# Substitutions in a minibinder against an L,D-TPase domain

The binder covers a broad surface of its target, an L,D-TPase catalytic domain-containing protein from Alphaproteobacteria. This surface includes a strand near each end of the target chain, a neighboring helix, and loops bearing arginines and exposed nonpolar side chains. The 92-residue binder pairs its own strands with the target's and lays its helices across the loops.

Target sequence: MGRTFPCSIGRGGIVPARAKREGDGATPDGTHRIVGMLYHPARLTPPADWALPTAPSGGWSDDSADPDYNLMVRLPHGHSHERLQRPDPLYDLILITDWNWPQAEPGRGSAIFLHTWRRPRFPTAGCVAFARADLLWIARRIKHRTRLIIRR

Starting binder: GSLIDWKKLMQSKYFRIAKDLFNDLRGILGLSKNEAEKIVLEALKIKDEKEFYKFVDKVYDKIAKYAGKNPGIVATFDDPDDDPDDLVVRYN

This is the structural model for those sequences.
Amino acid sequence: MGRTFPCSIGRGGIVPARAKREGDGATPDGTHRIVGMLYHPARLTPPADWALPTAPSGGWSDDSADPDYNLMVRLPHGHSHERLQRPDPLYDLILITDWNWPQAEPGRGSAIFLHTWRRPRFPTAGCVAFARADLLWIARRIKHRTRLIIRR
Amino acid sequence: GSLIDWKKLMQSKYFRIAKDLFNDLRGILGLSKNEAEKIVLEALKIKDEKEFYKFVDKVYDKIAKYAGKNPGIVATFDDPDDDPDDLVVRYN
Repeated sequence: MGRTFPCSIGRGGIVPARAKREGDGATPDGTHRIVGMLYHPARLTPPADWALPTAPSGGWSDDSADPDYNLMVRLPHGHSHERLQRPDPLYDLILITDWNWPQAEPGRGSAIFLHTWRRPRFPTAGCVAFARADLLWIARRIKHRTRLIIRR
Repeated sequence: GSLIDWKKLMQSKYFRIAKDLFNDLRGILGLSKNEAEKIVLEALKIKDEKEFYKFVDKVYDKIAKYAGKNPGIVATFDDPDDDPDDLVVRYN
């Protein structure tokens, strides 16, 4: 029996994967894979045995000119990036997808994560966001390499 | 021109949050570039990190009143299947 959760996506909506570009605010369609799970070790216990803790020095590059574009990087970093530990709870739990990863094509987009939402149903910049309890429920049951299927 | 030197800001730990806020003010509230930059500049003047995030959070409360009208997207997780589990995201 399946379970359905409310979630939010990029403010640009779901777009064809080939049309997705860095900064467009859209969520790429198609079949993706869950390739990682990160958690904030000061804020929660690991949801699954394959989850890895975030560190204060952990970042994720979103700079198309970066040799490490769309990869985890160590801070301080000389290219544009996100911090994986945030003061707000948005990245307390992250599921990483294989969108444009690990061999990123420059400009095709970075950091399509599953994470907690800023507000119920508040749009993202491309990620898929959930209520914290819902994401935890999913994270406890999801397997490494589970398919993430995004479609209209 | 721009009220914010985005190129200089790129090295700041606040860059991504400031840029996200700017884009949401423009894209969801429909503010002009100048109006959106003024709000982001007000946030960037806050020296204390916790107060910065509180200010940004309050702005997002205002944005959320506008954004919250769509029926929304759902994710369906098919738990008992022996095949690879799927998480399916789609319009409801």

Nothing here is measured in a lab: the structures are predicted, and each outcome reflects a computed assessment of the interface.

## Trial 1: Y60->V

Binder Y60, in helix 4, rests against target R118 and F122. What happens when it shrinks to valine?

The calculation shows no real preference, so the starting design remains the running best. V60 still reaches both partners and adds target R119, although binder D24 and A67 lose contacts. An aromatic ring seems dispensable here.

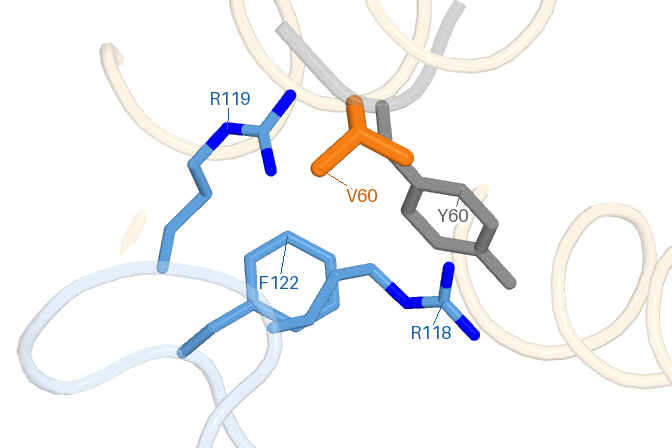
Binder Y60->V beside target R118, R119 and F122, with the old side chain gray, the new one orange and target residues blue. Here and below, any dashes link polar atoms that lie close in one sampled model; the discussion ignores those that don't recur across predictions.

## Trial 2: Y53->L and D82->Y

Binder Y53, in helix 4, lies against target P87, while loop residue D82 has no steady partner. How do leucine and tyrosine fare in their places?

The pair is predicted to stabilize the complex greatly and is carried forward. L53 touches target P87 and D88, and Y82 packs against target I149 and hydrogen-bonds to R151. Binder Y14 and I17 also gain contacts with target P87 and D88, respectively. The tyrosine may anchor its loop while the smaller leucine lets helix 2 settle closer, but their contributions cannot be separated.

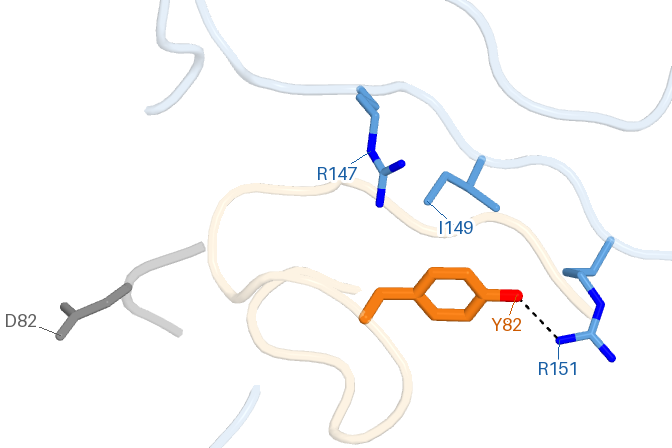
D82->Y near target R147, I149 and R151, with the old binder laid onto the new pose.

## Trial 3: I17->R and V88->E

Binder I17, in helix 2, touches target P87 and D88, and binder V88, in strand 2, touches target I149. What if both become charged?

This variant is expected to be a much weaker binder and is set aside. It cannot be placed reliably on the target, so its contacts are unknown. Charged groups plausibly suit these nonpolar contacts poorly.

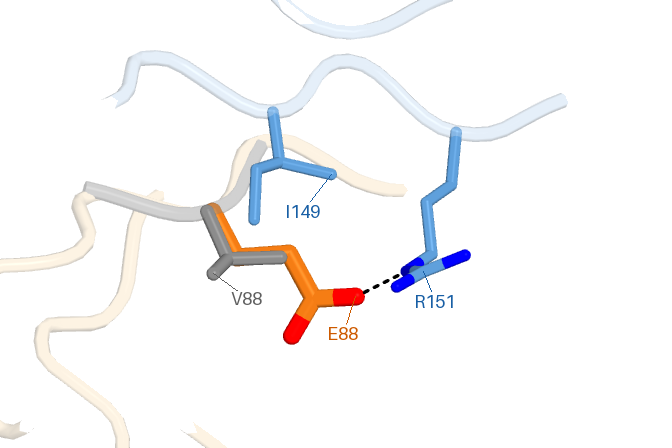
V88->E with target I149 and R151.

## Trial 4: Y14->W and Y60->R

Binder Y14, in helix 2, meets target P87, while binder Y60 meets target R118 and F122. What do tryptophan and arginine do here?

The calculation strongly disfavors them. W14 keeps the proline contact and R60 keeps both partners, but its positive charge now sits close to target R118. Repulsion is a likely cost. The bulkier tryptophan may contribute too, since binder L53 loses target P87.

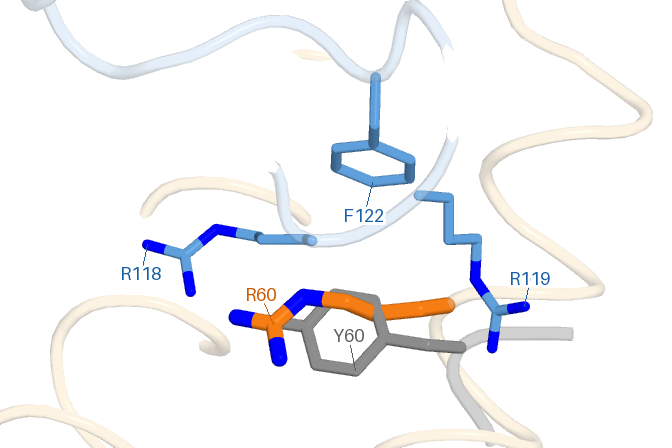
Y60->R with target R118, R119 and F122.

## Trial 5: I17->T and E49->D

Binder I17 sits against target P87 and D88, and binder E49, in helix 4, grazes that proline. What follows from shortening both?

A weaker binder is expected. T17 hydrogen-bonds to target D88 but gives up the packing, and D49 has no lasting contact. The polar bond probably cannot replace nonpolar coverage of the proline, though either substitution could be responsible.

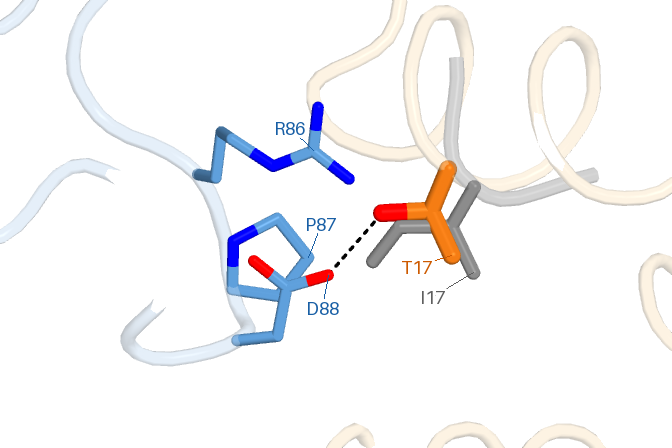
I17->T with target R86, P87 and D88.

## Trial 6: K7->D and Y82->E

Binder K7, in helix 1, has no steady partner, whereas binder Y82 engages target I149 and R151. How do acidic replacements compare?

They are predicted to destabilize the complex. Neither holds a target contact, and binder D78 loses its salt bridge to target R141. Loss of the tyrosine is the likelier cause, since glutamate, like the original aspartate, leaves that patch unengaged.

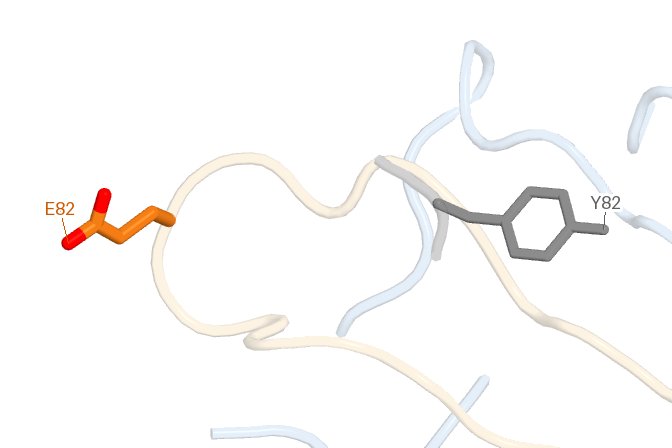
Y82->E with the old binder laid onto the new pose and no target residue close enough to draw.

## Trial 7: S12->Y

Binder S12, in a loop, only brushes target R83. What does a large aromatic side chain change?

The substitution is disfavored by the calculation. Y12 finds no steady partner, and the contacts do not explain the decline.

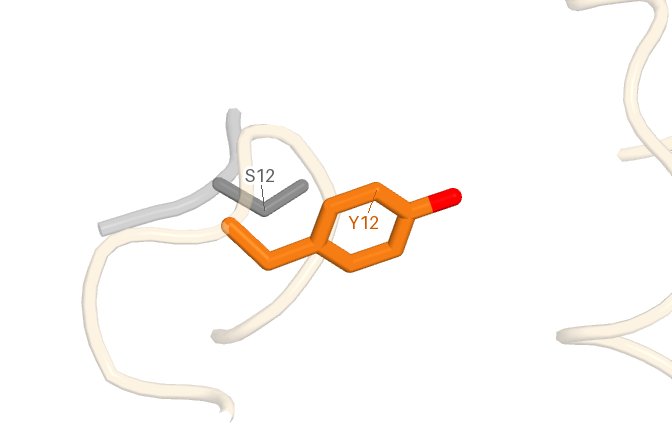
S12->Y, with no target residue near enough to show.

## Trial 8: Y14->R and V74->I

Binder Y14 covers target P87, and binder V74, in strand 1, lies against target T4 and F5. What comes of arginine and isoleucine?

Together they are predicted to destabilize the complex severely. R14 has no steady contact, and I74 retains only target T4. Binder I17 also loses target P87, and binder R16 loses its bonds to target D62 and H81. Removing the ring may unseat helix 2, although the strand substitution could share the blame.

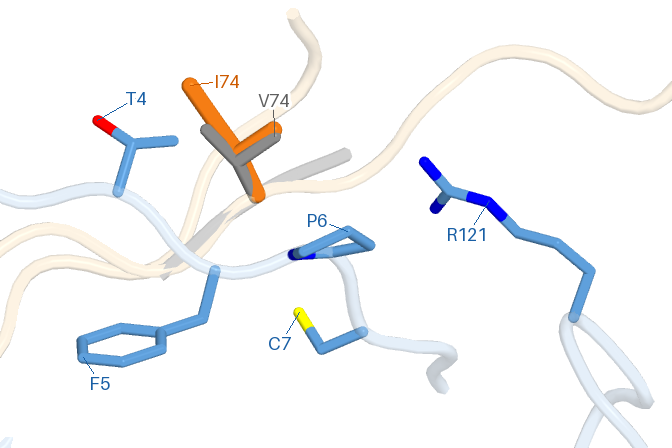
V74->I with target T4, F5, P6, C7 and R121.

## Trial 9: F15->Y and G68->K

Binder F15, in helix 2, has no steady contact, and loop residue G68 skims target R121 and P123. How do tyrosine and lysine perform?

The variant is expected to be a stronger binder and becomes the running best. Y15 lightly touches target S80 and H81, and K68 brushes target P123. These faint contacts explain little, but binder M10 now packs against target H79 and S80, suggesting an indirect benefit.

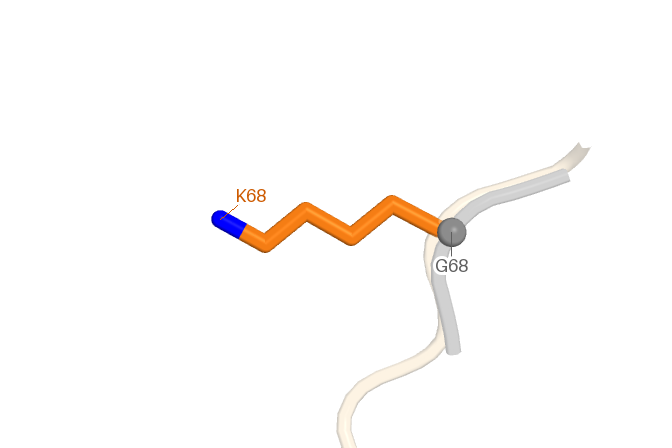
G68->K, with no target residue within drawing range.

## Trial 10: D78->Y and L87->I

Binder loop residue D78 touches target G2 and forms a salt bridge with R141. Binder L87, in strand 2, packs against target L148 and pairs with the backbone of R147 and I149. What if they become tyrosine and isoleucine?

The calculation disfavors the pair. Y78 lies against target M1 and G2, while I87 keeps the leucine's contacts and adds target I142 and T146. The lost salt bridge may matter, as may the loss of packing by binder V74 and F77 against target F5.

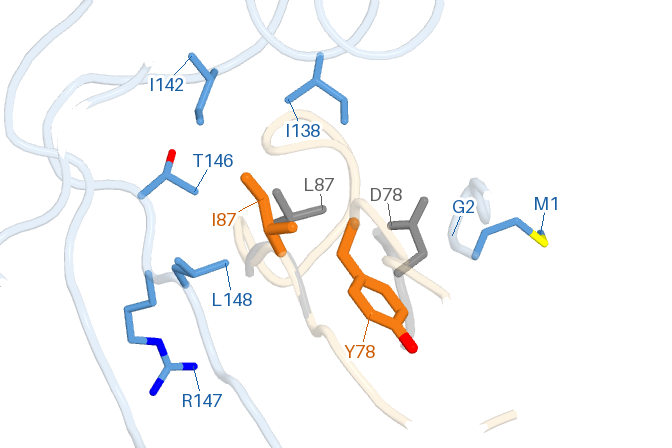
L87->I and D78->Y with target residues including M1, G2, I142, T146 and L148.

## Trial 11: R16->S

Binder R16, in helix 2, forms a salt bridge with target D62 and leans on E82. What happens with a small serine instead?

This substitution is predicted to stabilize the complex and joins the running best. S16 hydrogen-bonds to the backbone of target R83, and binder M10 and Y15 gain packing against target H81, although binder Q11 and K13 lose contacts. The shorter side chain may allow a closer fit that outweighs the salt bridge.

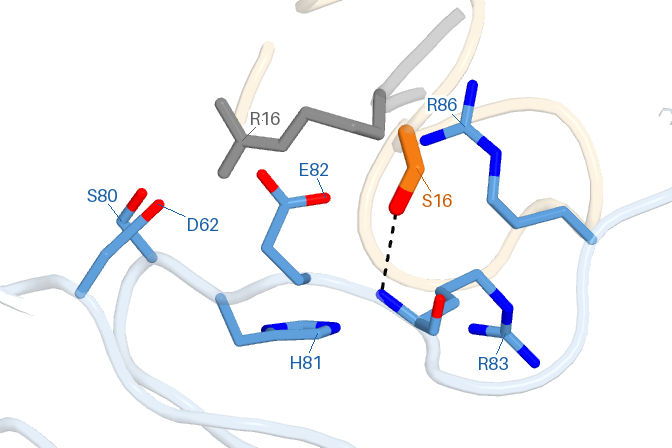
R16->S with target D62, S80, H81, E82, R83 and R86.

## Trial 12: A75->S

Binder A75, in strand 1, pairs with the backbone of target F5 and touches F130. What difference does a hydroxyl make?

The result is expected to be a weaker binder. S75 only grazes target R3 and T4, while binder V74 takes over the pairing with target F5 and binder G72 pairs with target C7. The strand appears to slip by one residue, perhaps because serine suits the nonpolar site poorly.

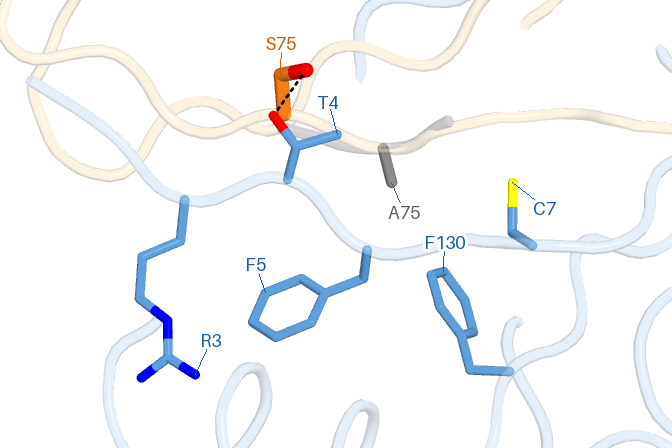
A75->S with target R3, T4, F5, C7 and F130.

## Trial 13: D57->W and F77->T

Binder D57, in helix 4, holds target R119 through a salt bridge and a backbone hydrogen bond. Binder F77, in strand 1, pairs with target R3 and packs against W137 and R141. How do tryptophan and threonine compare?

Predicted stability is about the same, and the running best stands. W57 keeps the hydrogen bond and packs against target R119. T77 loses the ring's packing but keeps the pairing and adds a hydrogen bond to the backbone of target R3. Gains and losses may cancel.

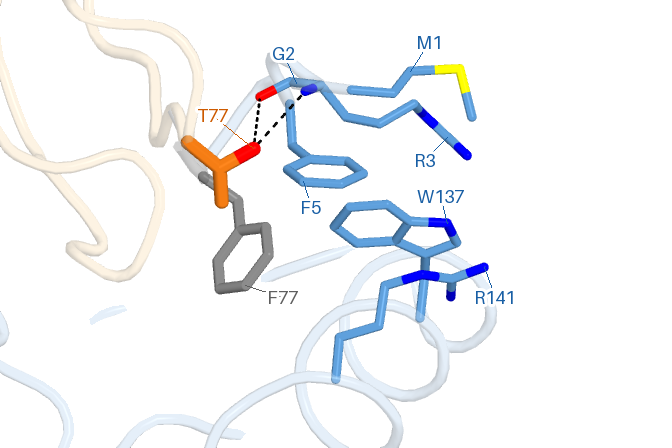
F77->T with target residues including R3, F5, W137 and R141.

## Trial 14: L87->I and V89->I

Binder L87 and V89 pair strand 2 with the target backbone, the first touching target I138 and L148 and the second I150. What does isoleucine do at both?

The calculation is essentially indifferent, so neither is kept. Backbone pairing persists, I87 trades target I138 for I142 and T146, and I89 adds target C7 and L148. Similar aliphatic side chains seem to serve about equally well.

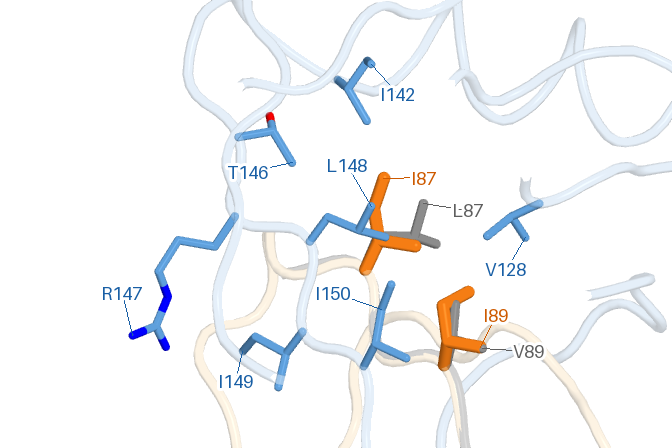
L87->I and V89->I with target residues including I142, T146, L148 and I150.

## Trial 15: D61->E

Binder D61, in helix 4, forms a salt bridge with target R119. Does the length of the acid matter?

Expected binding hardly changes, and the running best stays. E61 makes only glancing contact with target R119, suggesting that this bridge contributes little.

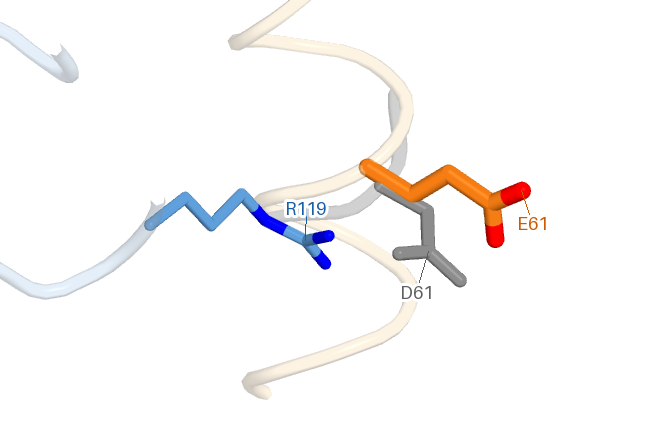
D61->E with target R119.

## Trial 16: D83->M and D85->E

Binder loop residues D83 and D85 form salt bridges with target R147 and K143, respectively. What follows from methionine and glutamate?

The pair is neither favored nor disfavored by the calculation and is not retained. E85 preserves its bridge, while M83 scarcely reaches target R147, so the bridge from position 83 appears expendable.

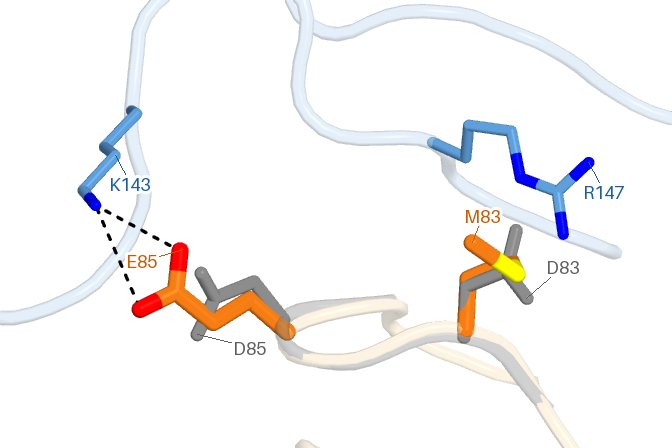
D85->E and D83->M with target K143 and R147.

## Trial 17: M10->G and D78->R

Binder M10, in helix 1, lies along target H79, S80 and H81, and its backbone bonds to R83. Binder D78 now pairs with the backbone of target G2. What do glycine and arginine change?

The complex is predicted to be about as stable, leaving the running best in place. G10 bonds through its backbone to target H81 and R83, possibly offsetting the lost packing. R78 rests against target M1, and unlike in trial 10, this position has no salt bridge to lose.

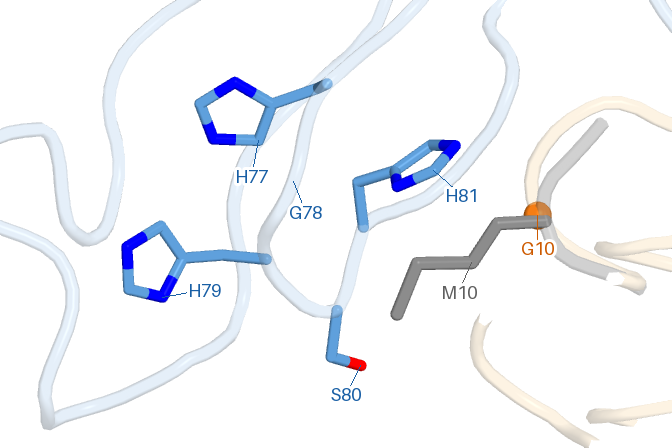
M10->G with target H77, G78, H79, S80 and H81.

## The design with F15->Y, R16->S, Y53->L, G68->K and D82->Y

The overall best design carries the substitutions from trials 2, 9 and 11. Its interface is modelled with confidence, and it is expected to be a much stronger binder than the start.

Final binder: GSLIDWKKLMQSKYYSIAKDLFNDLRGILGLSKNEAEKIVLEALKIKDEKEFLKFVDKVYDKIAKYAKKNPGIVATFDDPDYDPDDLVVRYN

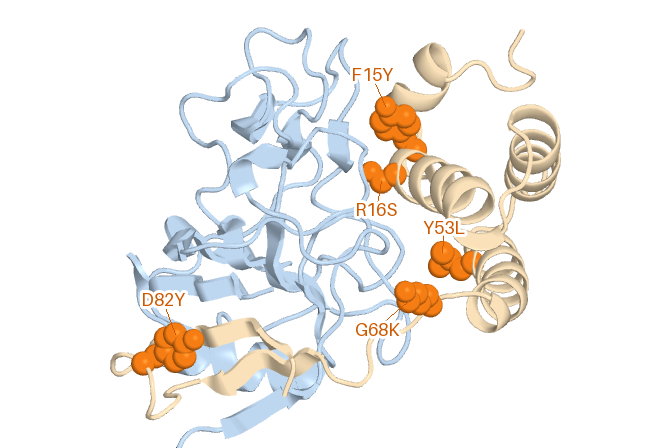
The whole final complex, with the target pale blue, the binder pale orange and side chains that differ from the start as orange spheres.

## What this target wants from a binder

The predictions favor backbone pairing along both target strands. Binder A75 and F77 pair with target F5 and R3, with alanine preferred to serine beside target F130. Binder positions 87 and 89 pair with target R147, I149 and R151 and accept similar aliphatic side chains.

Nonpolar coverage is also favored: binder Y14, I17 and L53 surround target P87, and binder Y82 and V88 cover target I149, with the tyrosine also bonding to R151. These preferences are inferred from paired substitutions, as is the joint benefit of binder Y15 and K68. The preference for serine over arginine at binder position 16 is seen on its own. Near target F122, binder position 60 accepts tyrosine or valine, while the salt bridges from binder positions 57, 61 and 83 appear replaceable.

The calculations argue against variants with charge at binder positions 14, 17, 82 or 88, threonine at 17, tyrosine at 12, or a positive side chain at 60 beside target R118.